User: My target is the U-box domain of Arabidopsis thaliana U-box domain-containing protein 18: LKVEDLLCPISLEIMTDPVVIETGHTYDRSSITKWFGSGNITCPITGKILTSTELVDNVSVRQVIRKHCKTNGIV

The starting design is an antibody Fv: VH: QVQLVQSGAEVKKPGASVKVSCKASGYTFTRSRTNWVRQAPGQGLEWMGEILSQGPAAYYDEKFQGRVTMTRDTSISTAYMELSRLRSDDTAVYYCARLVASGGKREEYWGQGTTVTVSS VL: DIQMTQSPSFLSASVGDRVTITCRASQSISNYLAWYQQKPEKAPKRLIYKASNLESGVPSRFSGSGSGTEFTLTISSLQPEDFATYYCQQHDTPPYTFGQGTKLEIK

Co-folded model of the target and the binder:
């Protein structure tokens, strides 16, 4: 698993609170919330107009990120 | 070695448009953000906006909304900033800055700057 | 928009001095603040990100601190090559605004 896969597509930082949007793409909650709060209702990666801005926790990605950070001494 | 190379200086009349290019060389990349920052003569830095490499998402400073468009062509690793309805106070050096995430590293690269002069 | 205010706007100091530059945000930006150095006729160079993290290749005499609304850049022992203008930039919420700059002159 490459570290690039653990990065938020918006911030390019390792996600701390990964969430999934309607398109199935994962973002850090803080980043995607700011994106929606700017008046955008689109998926940042695909550009698709969303019917819902509901955020769903990505528990499996969170677990992978926590293991990666523990293994590499990242808090 | 990674370099960002910007297009050459431009002289424009008020009301025209300018499109500045910013090409990355020396690497293949997939995950980056490109920021555009300008600096008028003797003045400070002014953030204009940013665009992702992975999709169409862009943020613009509201003072430029309606006049600025940021685009990209990933096949040639090039980002673009187009500013329309130019005014004399758009005279500035325009920089691209790219945050690149690759190989477990995050690094920020800057282009050399592009001087745009708007005069009647 | 989040306003970023630097102080002082101009600073004159001698080689070896300890120099502190401050940056104040009009609202909390957590620790999402970067410091840049710009020399005449050159592109800016990022020195510090997330308030206190030193960029690779930046001398250890540079350090950053702060959170919320107040931040500082410190140069512990000023060197001749540190003559430049310094900018803070918040990267919490777009637009990612810069401070007005601090011009550092070496006596």
């Amino acid at each position: 698993l490459k570290v690039e896969d653990l990065l938020c597509p918006i911030s390019l930082e390792i996600m701390t609170d990964p969430v999934v949007i309607e398109t199935g793409h994962t973002y850090d909650r803080s980043s995607i919330t700011k994106w929606f709060g700017s008046g955008n209702i689109t998926c940042p990666i695909t550009g698709k107009i969303l019917t819902s801005t509901e955020l769903v926790d990505n528990v499996s990605v969170r677990q992978v990120i926590r293991k990666h950070c523990k293994t590499n001494g990242i808090v | 070695q990674v370099q960002l190379v910007q297009s050459g200086a431009e002289v424009k009349k008020p009301g025209a448009s300018v499109k500045v290019s910013c090409k990355a060389s020396g690497y293949t990349f997939t995950r980056s953000r490109t920021n555009w920052v300008r600096q008028a003569p003797g003045q400070g830095l002014e953030w204009m906006g940013e665009i992702l490499s992975q999709g169409p998402a862009a943020y613009y400073d509201e003072k430029f909304q309606g006049r600025v468009t940021m685009t990209r062509d990933t096949s040639i690793s090039t980002a673009y900033m187009e500013l329309s309805r130019l005014r004399s106070d758009d005279t500035a050096v325009y920089y691209c800055a790219r945050l690149v995430a690759s190989g477990g590293k995050r690094e920020e690269y800057w282009g050399q700057g592009t001087t745009v002069t708007v005069s009647s | 928009d989040i306003q970023m205010t630097q102080s002082p706007s101009f600073l004159s100091a001698s080689v070896g001095d300890r120099v502190t530059i401050t940056c104040r945000a009009s609202q909390s930006i957590s620790n999402y603040l970067a410091w840049y150095q710009q020399k005449p006729e050159k592109a800016p160079k990022r020195l510090i990100y997330k308030a206190s993290n030193l960029e690779s290749g930046v001398p250890s005499r540079f350090s950053g601190s702060g959170s919320g609304t107040e931040f500082t850049l410190t140069i512990s022992s000023l060197q001749p090559e540190d003559f430049a203008t310094y900018y803070c930039q918040q990267h919490d919420t777009p637009p990612y605004t810069f401070g007005q700059g601090t011009k550092l002159e070496i006596k």

How does it sit on the target?

Advisor: The predictions find no dependable placement for it. All structures and binding changes here come from computation, not laboratory measurement. Residues are numbered sequentially along each chain, not by an antibody scheme.

User: Would tyrosine in place of VL Asp92 make it bind any differently?

Advisor: No, predicted binding is essentially the same. With either side chain in CDR-L3, the Fv has no settled position, so there are no contacts to interpret. The starting design stays.

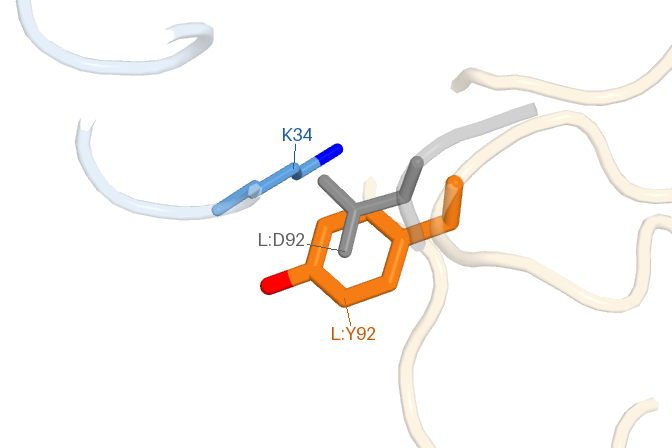
Tyrosine (orange) in place of VL Asp92 (gray), with target Lys34 in blue. Here and below, any dashes link polar atoms that lie close in one sampled model; a bond that most other predictions lack is treated as absent in the text.

User: Could that tyrosine, together with lysine in place of VL Tyr32, boost affinity?

Advisor: Yes, predicted binding rises. The Fv now takes a defined position, with VL Lys32 grazing target Glu13 and the backbone of VL Tyr92 hydrogen-bonding to target Lys34. Since the tyrosine alone did little, the lysine appears to make the difference, perhaps by bringing positive charge near the glutamate. Both replacements carry forward.

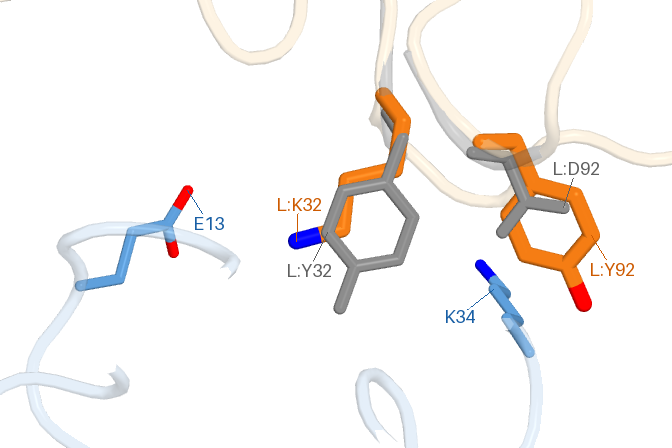
Lysine in place of VL Tyr32 and tyrosine in place of VL Asp92, with target Glu13 and Lys34.

User: Quick check on leucine in place of VH Gly104: gain, loss, or wash?

Advisor: A predicted gain. This CDR-H3 glycine only brushes target Val3 and Glu4, whereas leucine nestles against target Val3, Ile14 and His68. VH Arg106 also gains a salt bridge to target Glu13. Burying a hydrophobic side chain plausibly outweighs the losses, which include a hydrogen bond from VH Gly103 to target Glu4. This becomes the best design so far.

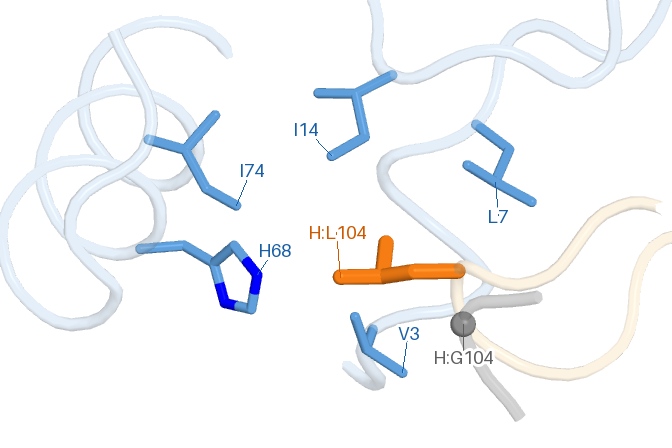
Leucine in place of VH Gly104, with target Val3, Leu7, Ile14, His68 and Ile74.

User: I'm curious whether valine in place of VH Ala58 holds the target more firmly.

Advisor: No, about as firmly in the prediction. Both residues, in CDR-H2, merely skim target Trp35, so the added bulk seems to find nothing to fill. Alanine stays.

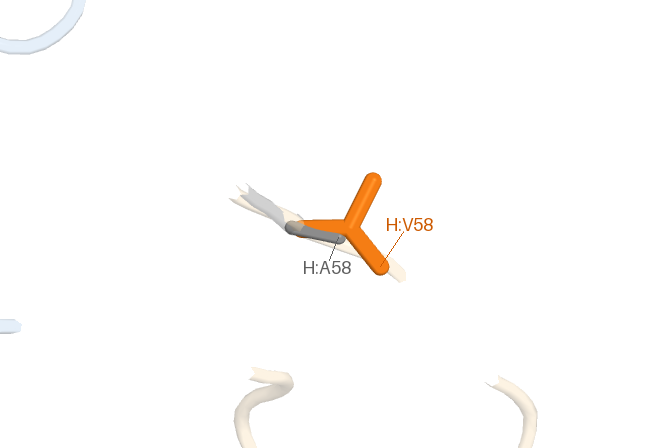
Valine in place of VH Ala58, with no target residue close enough to show.

User: How do glycine in place of VH Leu104 and aspartate in place of VL Tyr92 alter recognition?

Advisor: Predicted recognition worsens. Glycine gives up the packing against target Val3, Ile14 and His68, while aspartate keeps the backbone hydrogen bond to target Lys34 and adds a salt bridge there. This design cannot apportion the loss between the reversions, and neither is kept.

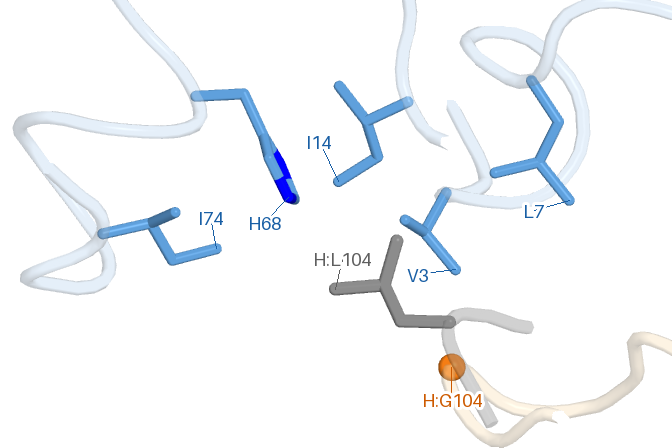
Glycine in place of VH Leu104, with target Val3, Leu7, Ile14, His68 and Ile74.

User: Is binding diminished with only aspartate in place of VL Tyr92?

Advisor: Yes, computed binding is diminished. Despite aspartate's salt bridge to target Lys34, VL Lys32 now lies near that same positive residue, and VH Arg33 and Tyr59 lose hydrogen bonds to the target backbone. Those costs may exceed the value of the new charge pair. Tyrosine stays.

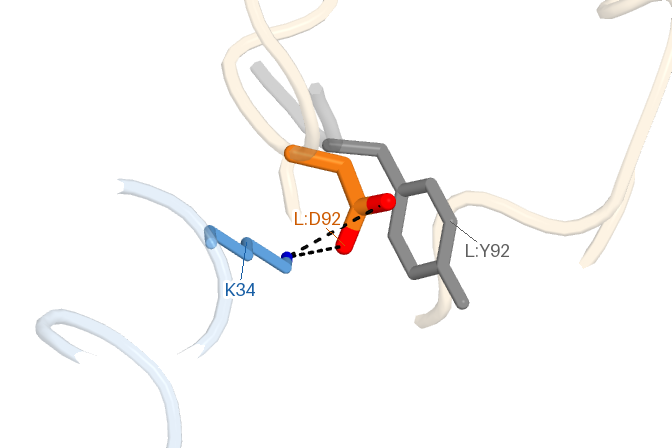
Aspartate in place of VL Tyr92, with target Lys34.

User: Would isoleucine in place of VH Gln54, plus leucine in place of VH Ala57, change binding?

Advisor: Yes, it is predicted to be far weaker, and the Fv can no longer be placed reliably. In the best design so far, VH Gln54 lightly touches target Pro9 and Ile45, while VH Ala57 fits against target Trp35 and Pro44, hydrogen-bonding backbone to backbone with the proline. Leucine may be too large for that close approach by CDR-H2, though either replacement could be responsible. Both are dropped.

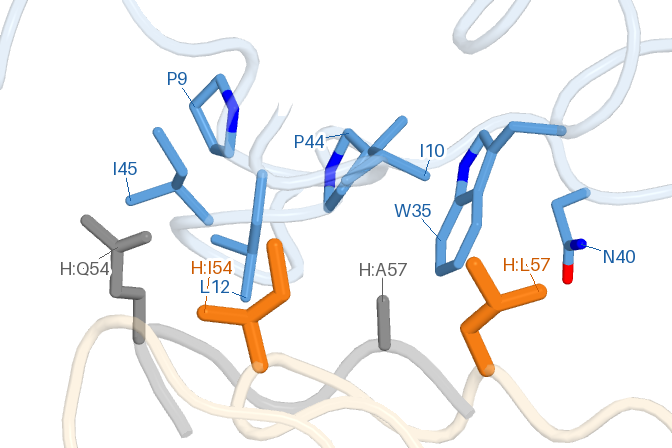
Isoleucine in place of VH Gln54 and leucine in place of VH Ala57, with target residues including Pro9, Trp35, Pro44 and Ile45.

User: Could threonine in place of both VH Ala58 and VH Lys105 boost affinity?

Advisor: No, binding is expected to stay level. VH residue 58 still only skims target Trp35, and VH residue 105, in CDR-H3, makes no lasting contact either way. Both seem peripheral, and neither threonine is kept.

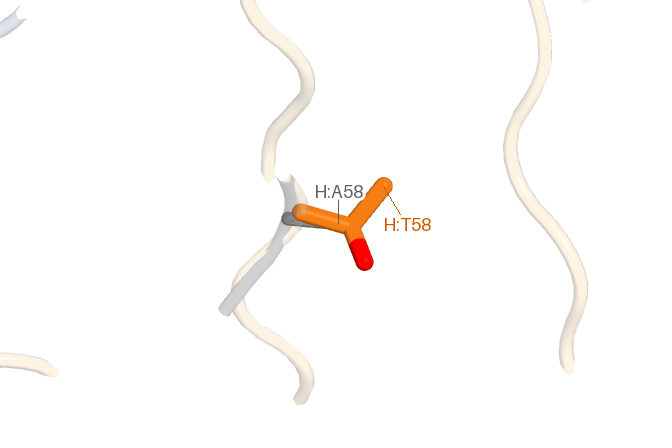
Threonine in place of VH Ala58, with no target residue near enough to draw.

User: Glycine in place of VH Leu104, with threonine in place of VH Lys105: gain, loss, or wash?

Advisor: A predicted loss. The leucine's packing shrinks to a glancing touch on target Val3, and threonine, like lysine, has no steady partner. Given the earlier designs at these positions, the missing leucine is the likelier cause. The best design so far stands.

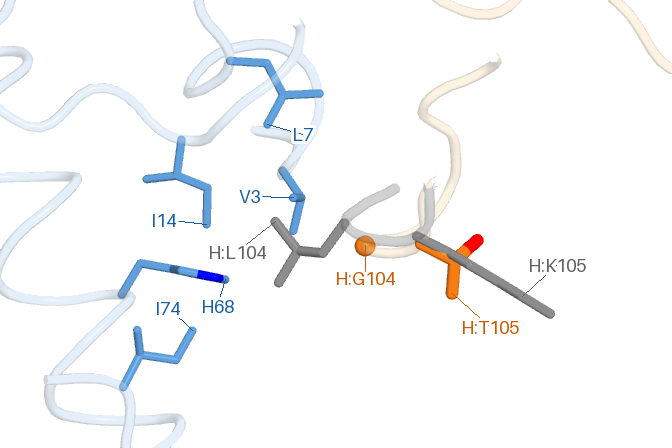
Glycine in place of VH Leu104 and threonine in place of VH Lys105, with target Val3, Leu7, Ile14, His68 and Ile74.

User: Does methionine in place of VH Ala101 leave the target bound more firmly?

Advisor: No, modelled binding is about as firm. This CDR-H3 alanine rests on target Leu12, and methionine reaches target Leu7 too. However, VH Arg106 loses its contacts with target Leu12 and Glu13, while VL Lys32 picks up a salt bridge to that glutamate. The exchanges may cancel out. Alanine stays.

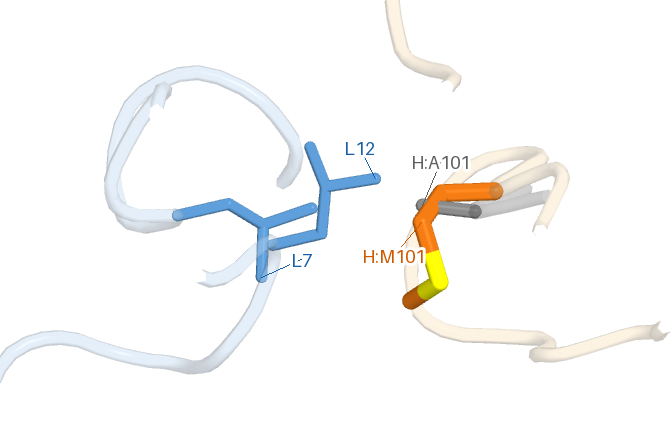
Methionine in place of VH Ala101, with target Leu7 and Leu12.

User: How do tryptophan in place of VH Arg33 and asparagine in place of VH Tyr59 alter recognition?

Advisor: Predicted recognition improves slightly. In CDR-H1, arginine hydrogen-bonds to the backbone of target Ile10 and Ser11; tryptophan keeps the bond to that isoleucine and also packs against it, as suits a ring with its own hydrogen-bond donor. In CDR-H2, asparagine surrenders tyrosine's packing and hydrogen bond with target Trp35.

The Fv also shifts: VH Leu52 moves from target Ile10 to Pro44, and VH Val100 and Ser102 engage target Leu12 as VH Leu99 and Arg106 stop packing there. Neither replacement can be credited alone, and both enter the best design so far.

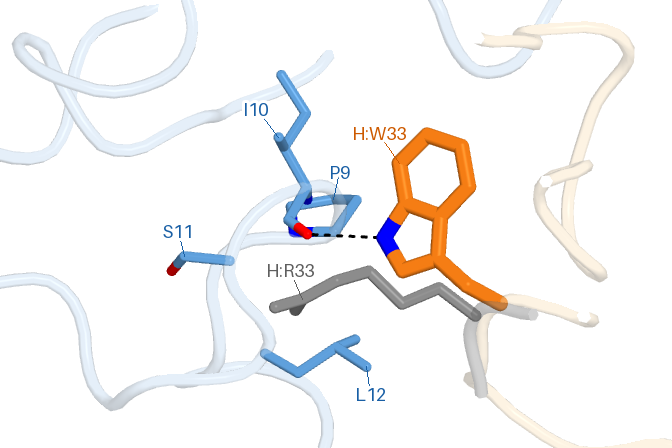
Tryptophan in place of VH Arg33, with target Pro9, Ile10, Ser11 and Leu12.

User: Is binding diminished with asparagine in place of VL Lys50?

Advisor: No, it is predicted to be about the same. This CDR-L2 lysine forms a salt bridge with target Glu13, whereas asparagine makes no stable contact. VL Lys32 takes over the bridge, which may compensate. The replacement is not kept.

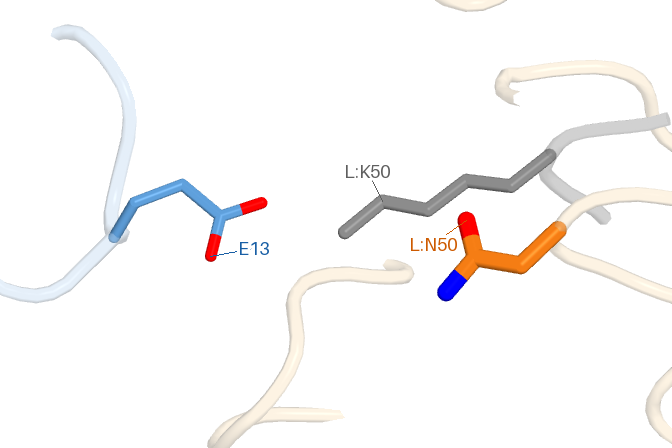
Asparagine in place of VL Lys50, with target Glu13.

User: Would asparagine in place of VH Arg31 make the Fv bind any differently?

Advisor: Yes, more weakly in the prediction. This CDR-H1 arginine lies against target Glu4 and forms a salt bridge with target Asp5. Asparagine instead hydrogen-bonds to the backbone of target Pro9, and contacts with target Ile10 and Leu12 are lost elsewhere. The acidic patch probably prefers a long, positive side chain. Arginine stays.

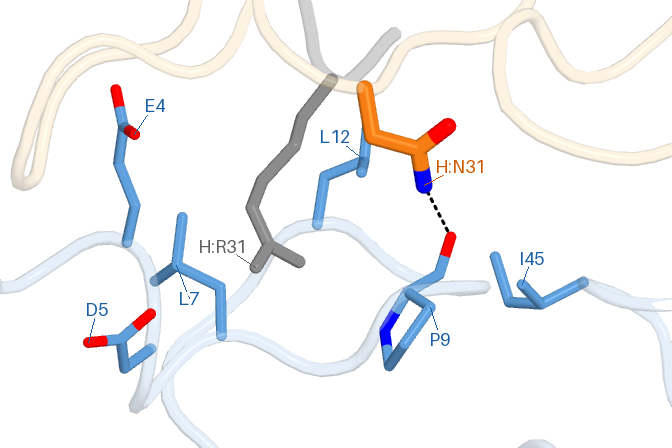
Asparagine in place of VH Arg31, with target residues including Glu4, Asp5 and Pro9.

User: Could methionine in place of VH Pro56 boost affinity?

Advisor: No, it is expected to reduce binding. Both residues lie against target Ile45, Thr46 and Gly47, and methionine adds backbone hydrogen bonds with target Pro44 and Ile45, so the local contacts do not explain the drop. Proline's rigidity may help shape CDR-H2, and VH Arg31 also loses its hold on target Glu4 and Asp5. Proline stays.

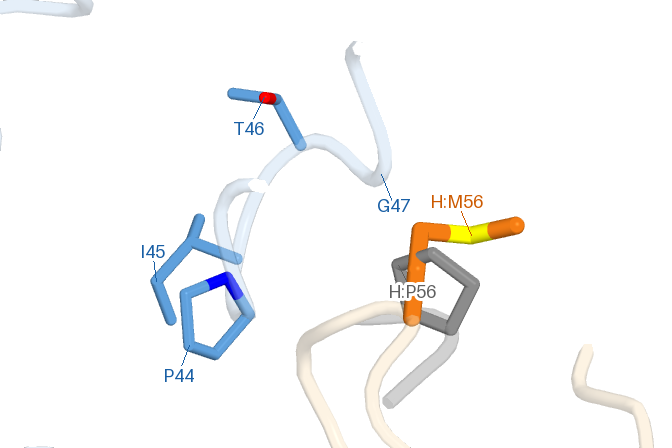
Methionine in place of VH Pro56, with target Pro44, Ile45, Thr46 and Gly47.

User: Which design is best overall?

Advisor: The one carrying VH Trp33, Asn59 and Leu104 with VL Lys32 and Tyr92: VH: QVQLVQSGAEVKKPGASVKVSCKASGYTFTRSWTNWVRQAPGQGLEWMGEILSQGPAANYDEKFQGRVTMTRDTSISTAYMELSRLRSDDTAVYYCARLVASGLKREEYWGQGTTVTVSS VL: DIQMTQSPSFLSASVGDRVTITCRASQSISNKLAWYQQKPEKAPKRLIYKASNLESGVPSRFSGSGSGTEFTLTISSLQPEDFATYYCQQHYTPPYTFGQGTKLEIK

It is predicted to bind far better than the starting design, with moderate confidence in its interface.

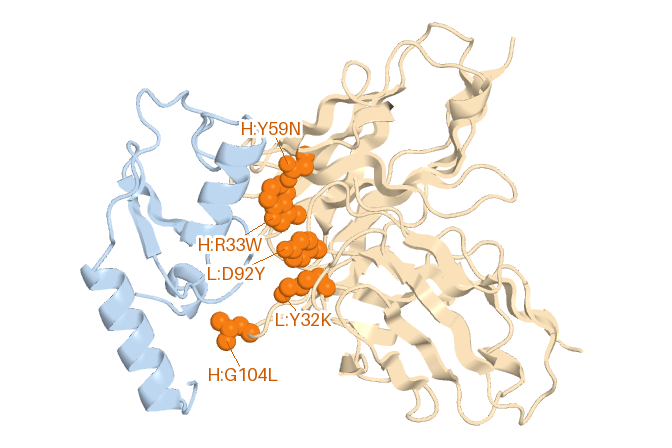
The whole final complex, with the target pale blue, the binder pale orange and side chains that differ from the start as orange spheres.

User: What does this target want from a binder?

Advisor: The predictions favor hydrophobic packing flanked by positive charge. VH Leu104 covers target Leu7 and Ile14 in the final complex, VH Val100 meets target Leu12, and VH Trp33, tried only alongside VH Asn59, meets target Ile10. For the acidic residues, they favor VH Arg31 at target Glu4 and Asp5, and a VL lysine within reach of target Glu13, which VH Ser102 and Gly103 also contact. Compact VH Pro56 and Ala57 suit the target loop from Pro44 to Gly47, and tyrosine is preferred to aspartate at VL 92 once VL Lys32 and VH Leu104 are present.

They argue against glycine at VH 104, asparagine at VH 31, methionine at VH 56, and bulky hydrophobic residues at VH 54 and 57 together. The replacements tried at VH 58, 101 and 105 offer no evident benefit. An extra salt bridge or hydrogen bond is no guarantee of stronger predicted binding when contacts elsewhere give way.